Changes to a minibinder against a Pseudodesulfovibrio Hpt protein

The target was an Hpt protein from Pseudodesulfovibrio, possibly a single domain of it: MKRFQVMIDADLQPILPRYFEIRWEELRQMEEAAGKGDGEMLRTLGHRLKGTGSSYGFRRLTELGAAIEDAGQAVDIKGAAGLIAEVRQYLEHVDIIFGSQD

The starting minibinder had this sequence: PSRAQRTLSRIVDVFLLPPEYSREDVEEIRRLLLQYRDELRAEGEPEAAEEILRIREDAGRMDTPESVREILRRMLRTAREAEERQRRRRQ

A model of the two together, with the target as the first chain:
Amino acid sequence: MKRFQVMIDADLQPILPRYFEIRWEELRQMEEAAGKGDGEMLRTLGHRLKGTGSSYGFRRLTELGAAIEDAGQAVDIKGAAGLIAEVRQYLEHVDIIFGSQD
Amino acid sequence: PSRAQRTLSRIVDVFLLPPEYSREDVEEIRRLLLQYRDELRAEGEPEAAEEILRIREDAGRMDTPESVREILRRMLRTAREAEERQRRRRQ
Repeated sequence: MKRFQVMIDADLQPILPRYFEIRWEELRQMEEAAGKGDGEMLRTLGHRLKGTGSSYGFRRLTELGAAIEDAGQAVDIKGAAGLIAEVRQYLEHVDIIFGSQD
Repeated sequence: PSRAQRTLSRIVDVFLLPPEYSREDVEEIRRLLLQYRDELRAEGEPEAAEEILRIREDAGRMDTPESVREILRRMLRTAREAEERQRRRRQ
């Protein structure tokens, strides 16, 4: 199983459960949108994943969010579905390493 | 949870939901920070309350993902330290 290690400032540790709770719900919405062929919703959800990935240093989520946003805008539902599966794999296998950024 | 803890949780939600912060989002964060500051004072944490007020002033200028993360980080550190002091006082 592939693991994804991410270093996060230790001061942010208390928000991580809520951060991931929101990402899991957004993933469920992405899966629903792909099943309905809803490209505009995929674009919107991809944009959110991109921005919230960037804000907290989850580079892979930023990359996947940008790609899903593009796929949604192009109404590339098959491409989006593959990218959404990668988001699920990431959320299931990410390991957080806490550090200080003095 | 205390009133301060509930207010802190509300602030965290405003930070975690949008990918971008509208003027309304920033004003909501600033309003909640003032409420949190007052609640910390009421709970016997005037030094934490002063830091929250400084954080509130800086939040008016947050305009990059890095600045947003830094404001959140400072707030959470301040909150943790206040909660630890309160816990020690109860023991």

All structures and effects on binding described here were computed, and none was tested in the laboratory.

1. The first candidate carried R77P, in the binder's fourth helix, and ranked far lower than the starting design. The arginine had rested against target D11 and formed a salt bridge with it. With proline, the binder could not be placed reliably on the target. Proline lacks both the charge and the backbone NH that a helix needs, so damage to the helix was a plausible cause. The starting design remained the parent sequence.

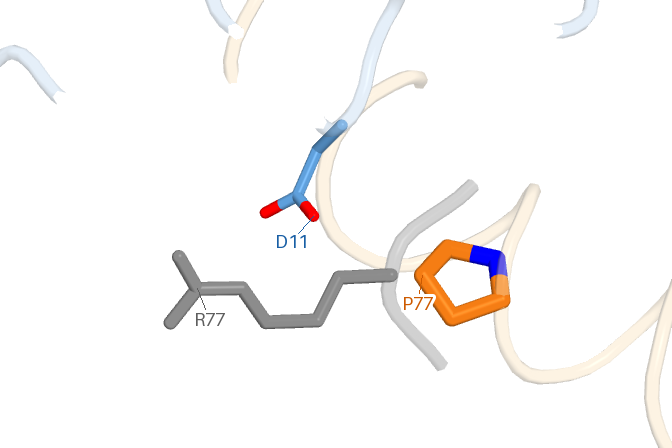
R77P beside target D11, with the old side chain in gray, the new one in orange and the target residue in blue. Only one of the repeated predictions is pictured each time, with dashes for its possible hydrogen bonds; the discussion ignores those that don't recur across predictions.

2. V26I+R61G, in the binder's second and third helices, was predicted to be helpful. Neither position made a lasting contact with the target, before or after. Elsewhere, the backbone of binder L16 gained a hydrogen bond to target R23, binder P65 settled against target S54 and S55, and binder P19 left target G51. The pair may have adjusted how the helices sat, though neither change could be credited alone. Both were carried forward.

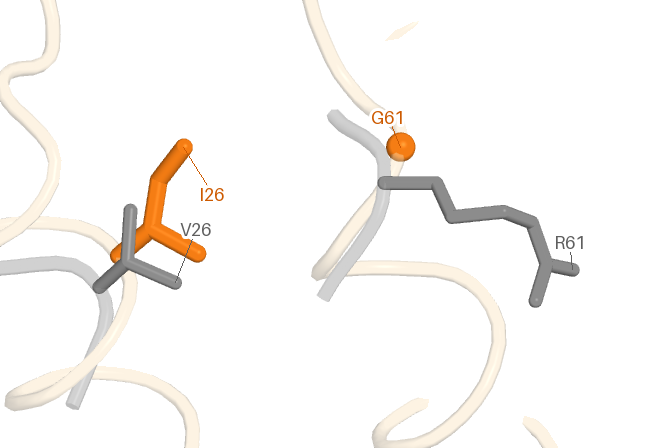
The binder changes V26I+R61G, with no target residue near enough to show.

3. P18I, in the loop after the binder's first helix, ranked higher than the parent sequence. Proline and isoleucine alike only grazed target T52, while packing was lost between binder E20 and target H47 and between binder R77 and target D11. The contacts therefore did not explain the gain. Perhaps isoleucine freed the backbone from proline's ring while its branched side chain still restrained the loop. I18 joined the parent sequence.

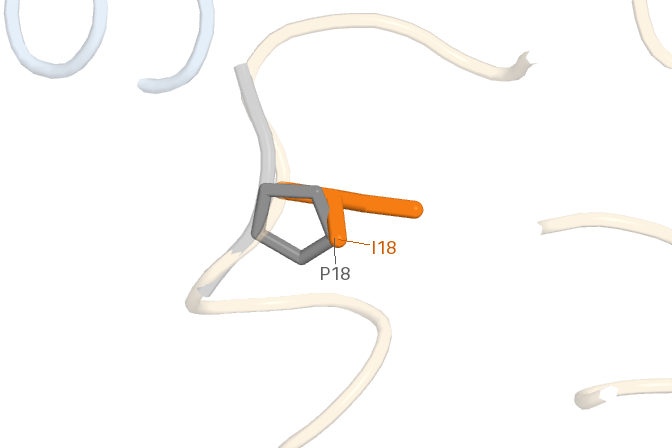
P18I in the binder, with no target residue within drawing range.

4. Changing the next loop residue, P19R, was predicted to destabilize the complex greatly. The proline had lain against target H47 and R48, whereas the arginine kept only R48 and brought its own positive charge close to it. Binder F15 also lost its backbone hydrogen bond to target Y56. Charge repulsion and a looser loop probably outweighed the new contacts, which included a hydrogen bond from binder Y21 to target S55. The change was dropped.

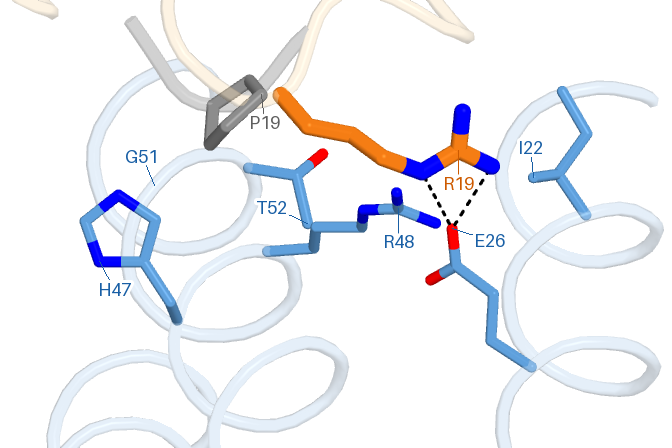
P19R among target I22, E26, H47, R48, G51 and T52.

5. With F15M, in the binder's first helix, the candidate ranked far lower. Position 15 hydrogen-bonded to target Y56 through its backbone, and methionine preserved that bond. Other contacts even appeared, such as binder L72 against target I15, so the interface offered no clear explanation. The aromatic ring may have supported the binder's local shape in a way that a flexible chain could not. F15 stayed.

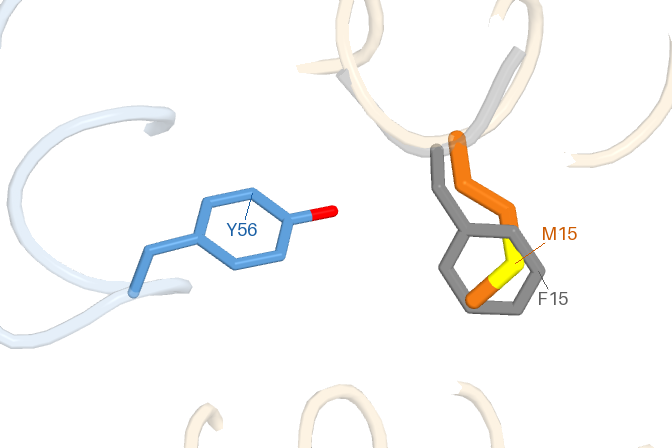
F15M next to target Y56.

6. D13Y, also in the first helix, was predicted to be harmless, with no real gain. The aspartate's salt bridge to target R18 gave way to tyrosine packing against target I22. This part of the target presented charged and hydrophobic side chains a helical turn apart, and one kind of contact seemed to compensate for the other. The parent sequence kept D13.

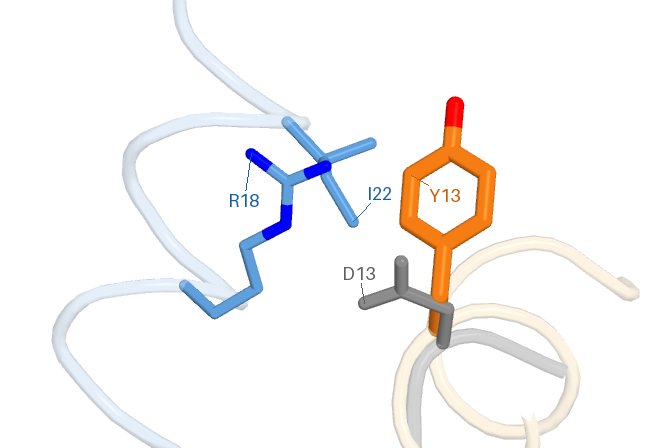
D13Y with target R18 and I22.

7. The fourth-helix pair R73H+L76I was predicted to be very harmful. Binder R73 had leaned on target D11, while histidine touched target D9 and L12 instead. At binder position 76, isoleucine held on to target I15 but exchanged L12 for P14, and binder R69 also lost its packing against target L12. Removing a positive charge near acidic residues could have mattered, as could reshaping the hydrophobic fit, but the two were not separated. Neither change was kept.

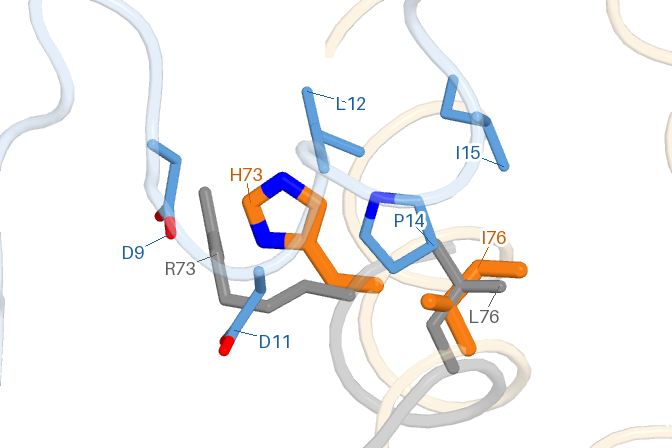
R73H+L76I facing target D9, D11, L12, P14 and I15.

8. F15W+R77L ranked about level with the parent sequence. Binder W15 only brushed target Y56, without the earlier backbone hydrogen bond, and binder L77 rested against target D11 in place of a salt bridge. Unless the changes offset each other, this suggested that another aromatic ring could serve at position 15, and that proline's cost at position 77 had owed more to helix geometry than to lost charge. The pair was not adopted.

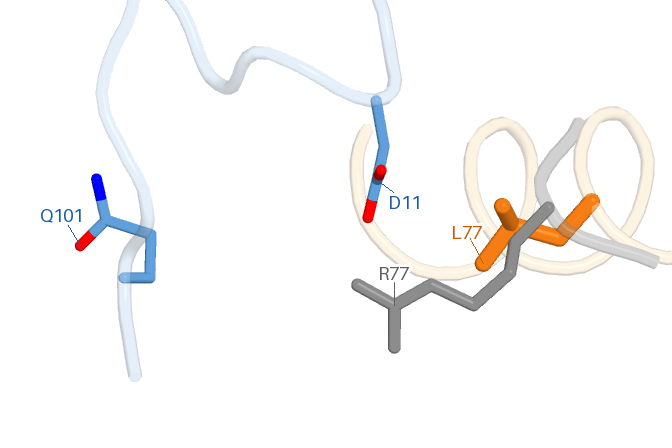
R77L with target D11 and Q101.

9. In the binder's loop, E20Y was predicted to destabilize the complex. Glutamate had hydrogen-bonded to target H47, whereas tyrosine lay against target H47 and G51 without that bond. Neighboring binder P19 shifted from target H47 to G51. New polar contacts farther away, including a salt bridge from binder R77 to target D102, did not rescue the candidate. The histidine appeared to favor a hydrogen-bonding partner over a bulky ring, and E20 was retained.

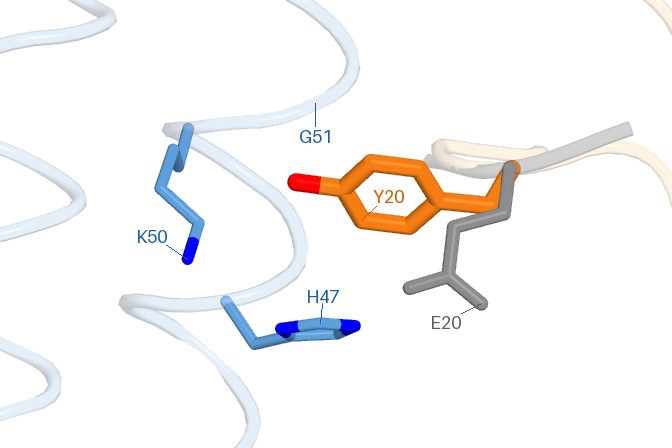
E20Y alongside target H47, K50 and G51.

10. E20N+R80K left the ranking essentially unchanged. Asparagine maintained the hydrogen bond from binder position 20 to target H47, which suggested that the bond mattered more than the negative charge. In the fourth helix, binder R80 had formed a salt bridge with target D11, while the shorter lysine found no stable partner. That bridge seemed dispensable, at least in this pairing. The parent sequence stayed as it was.

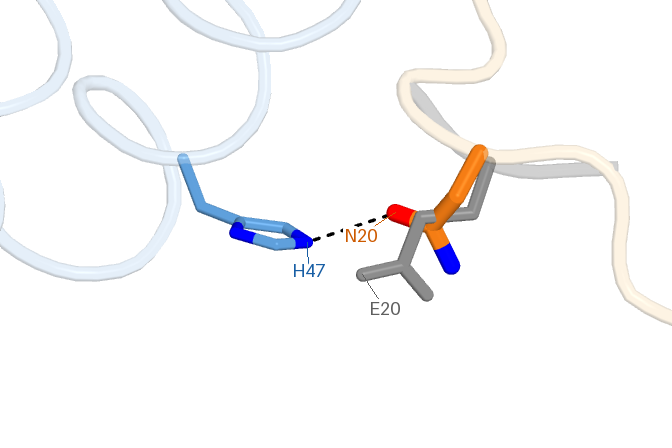
E20N near target H47.

11. L17F, at the end of the binder's first helix, was predicted to be neither helpful nor harmful. Leucine and phenylalanine both sat against target I22. Either hydrophobic side chain could apparently cover that surface, and the larger ring picked up no further partner. L17 was left in place.

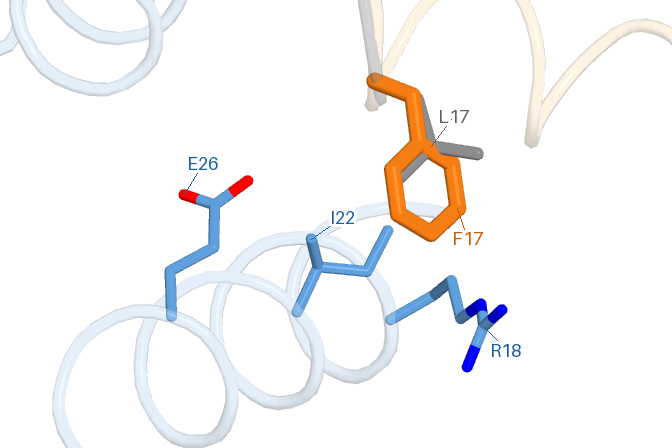
L17F with target R18, I22 and E26.

12. The candidate bearing P1M+I18G ranked far below the parent sequence. Binder position 1 had no persistent target contact in either form, and glycine at position 18 skimmed target T52 as isoleucine had. Some packing was gained elsewhere, but binder P19 lost its packing against target H47, as did binder R69 against target Y56. Glycine may have made the loop too mobile, although a contribution from P1M could not be excluded. Both were discarded.

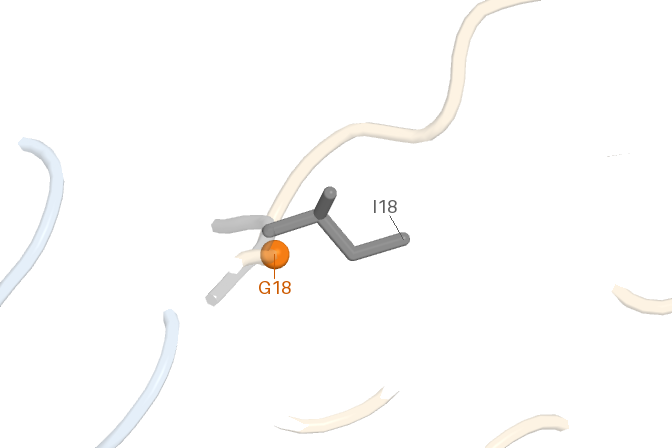
I18G in the binder, with no target residue close enough to appear.

13. V14L, in the binder's first helix, was predicted to stabilize the complex. Neither residue engaged the target consistently. Binder R77 regained its packing against target D11 and binder P65 lost touch with target S55, an exchange that did not obviously account for the result. Leucine favors helices more than valine does, so it may have steadied the segment carrying binder F15 and L16. L14 became part of the parent sequence.

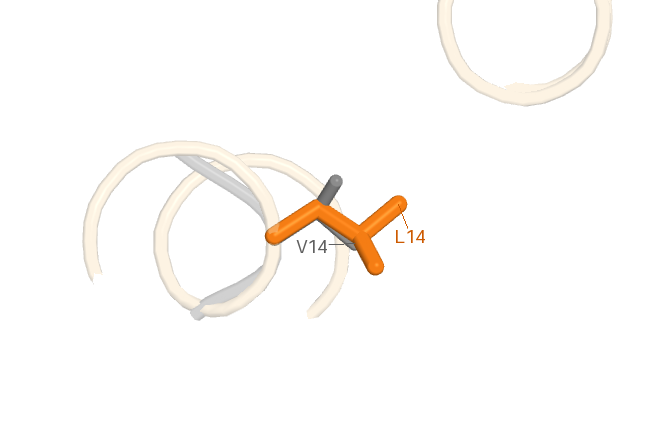
V14L in the binder, too far from the target for any of its residues to be drawn.

14. P19D ranked lower than the updated parent sequence. In that parent, the loop proline fitted against target H47, R48 and G51. Aspartate touched only R48 and formed no salt bridge despite its complementary charge. Since arginine had also fared poorly here, the site probably depended on proline's shape and rigidity more than on charge. P19 was kept.

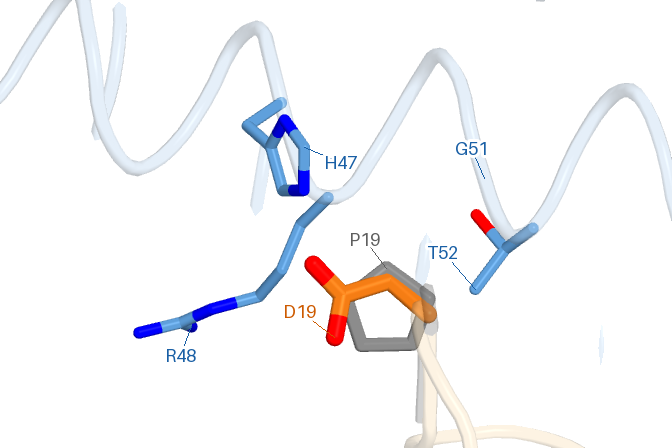
P19D beside target H47, R48, G51 and T52.

15. The first-helix change L16E was predicted to be severely harmful. Leucine had nestled among target I15, R18, Y19, I22 and Y56, with its backbone hydrogen-bonded to target R23. Glutamate lost I15, I22 and the R23 bond, although it hydrogen-bonded to the backbone of target Y19 and, through its own backbone, to target Y56. Those bonds probably could not repay the cost of moving a charge out of water and into a largely hydrophobic pocket. The change was rejected.

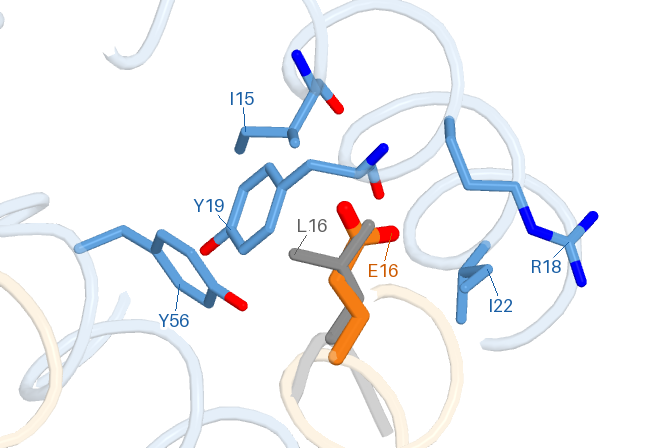
L16E surrounded by target I15, R18, Y19, I22 and Y56.

16. A lower ranking followed I18S in the binder's loop. Serine made glancing contact with target S55 as well as T52, which isoleucine had also grazed. Binder P19 lost its packing against target R48, as did binder R77 against target D11, while the gains included a salt bridge from binder R73 to target D9. A small polar residue may have supported the loop less well, and I18 remained.

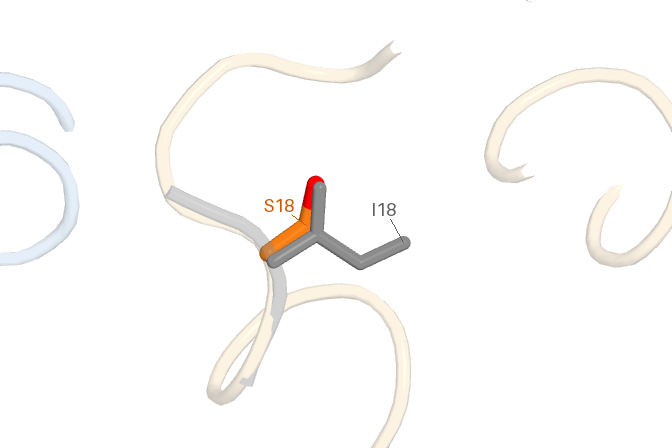
I18S in the binder, with no target residue near enough to include.

17. I18Y was predicted to destabilize the complex substantially. For all its size, tyrosine only lightly touched target R48 in addition to T52, and binder P19 came away from target H47. Together with the proline, glycine and serine candidates, this suggested that position 18 worked indirectly, with a medium-sized, branched hydrophobic residue best able to shape the loop. The parent sequence was unchanged.

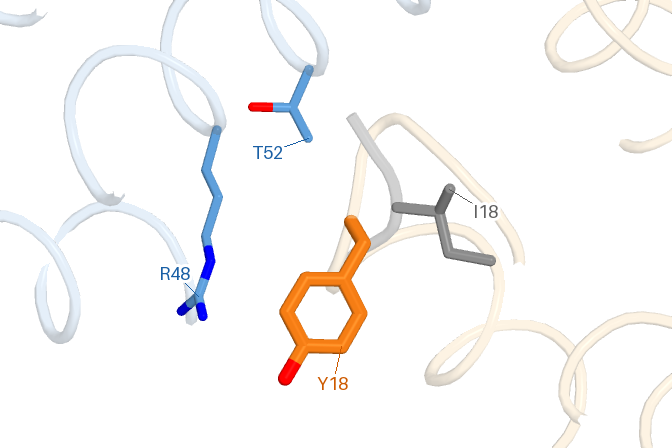
I18Y near target R48 and T52.

The best design overall combined V14L+P18I+V26I+R61G, ranked far higher than the start and had a confidently predicted interface: PSRAQRTLSRIVDLFLLIPEYSREDIEEIRRLLLQYRDELRAEGEPEAAEEILRIREDAGGMDTPESVREILRRMLRTAREAEERQRRRRQ

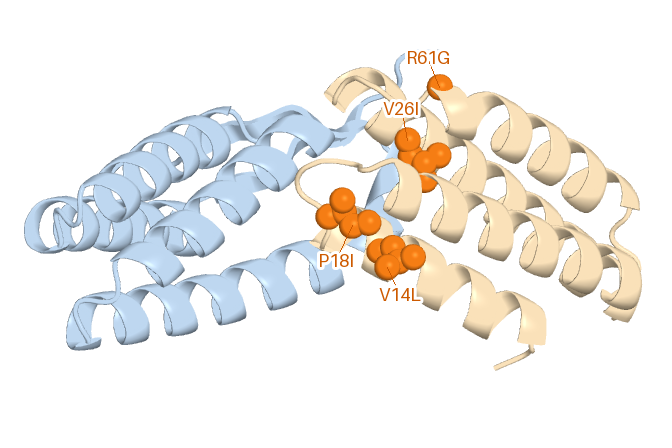
The final complex, with the target in pale blue, the binder in pale orange and the side chains that differ from the start as orange spheres.

The predictions favored a hydrophobic center built on binder L16, set among target I15, R18, Y19, I22 and Y56. Around it, binder V12, L17, L72 and L76 covered target L12, I15, I22 and Y56, while binder P65 and R69 met the stretch from target S54 to Y56. Binder position 17 accepted leucine or phenylalanine, and position 15 appeared to need an aromatic ring.

In the binder's loop, the models preferred isoleucine at 18, proline at 19 against target H47, R48 and G51, and a hydrogen-bonding partner for target H47, such as glutamate or asparagine, at 20. Binder R73, R77 and R80 formed salt bridges with target D11, although candidates lacking the bridge from 77 or 80 held their rank, as did the one lacking the bridge from binder D13 to target R18.

The predicted gains all came from positions with little or no direct contact, which argued for preserving the interface and refining the residues that support it. The predictions counted against a negative charge at binder position 16, either charge at 19, methionine at 15, small or aromatic residues at 18, tyrosine at 20, the R73H+L76I pair and proline at 77 within the fourth helix.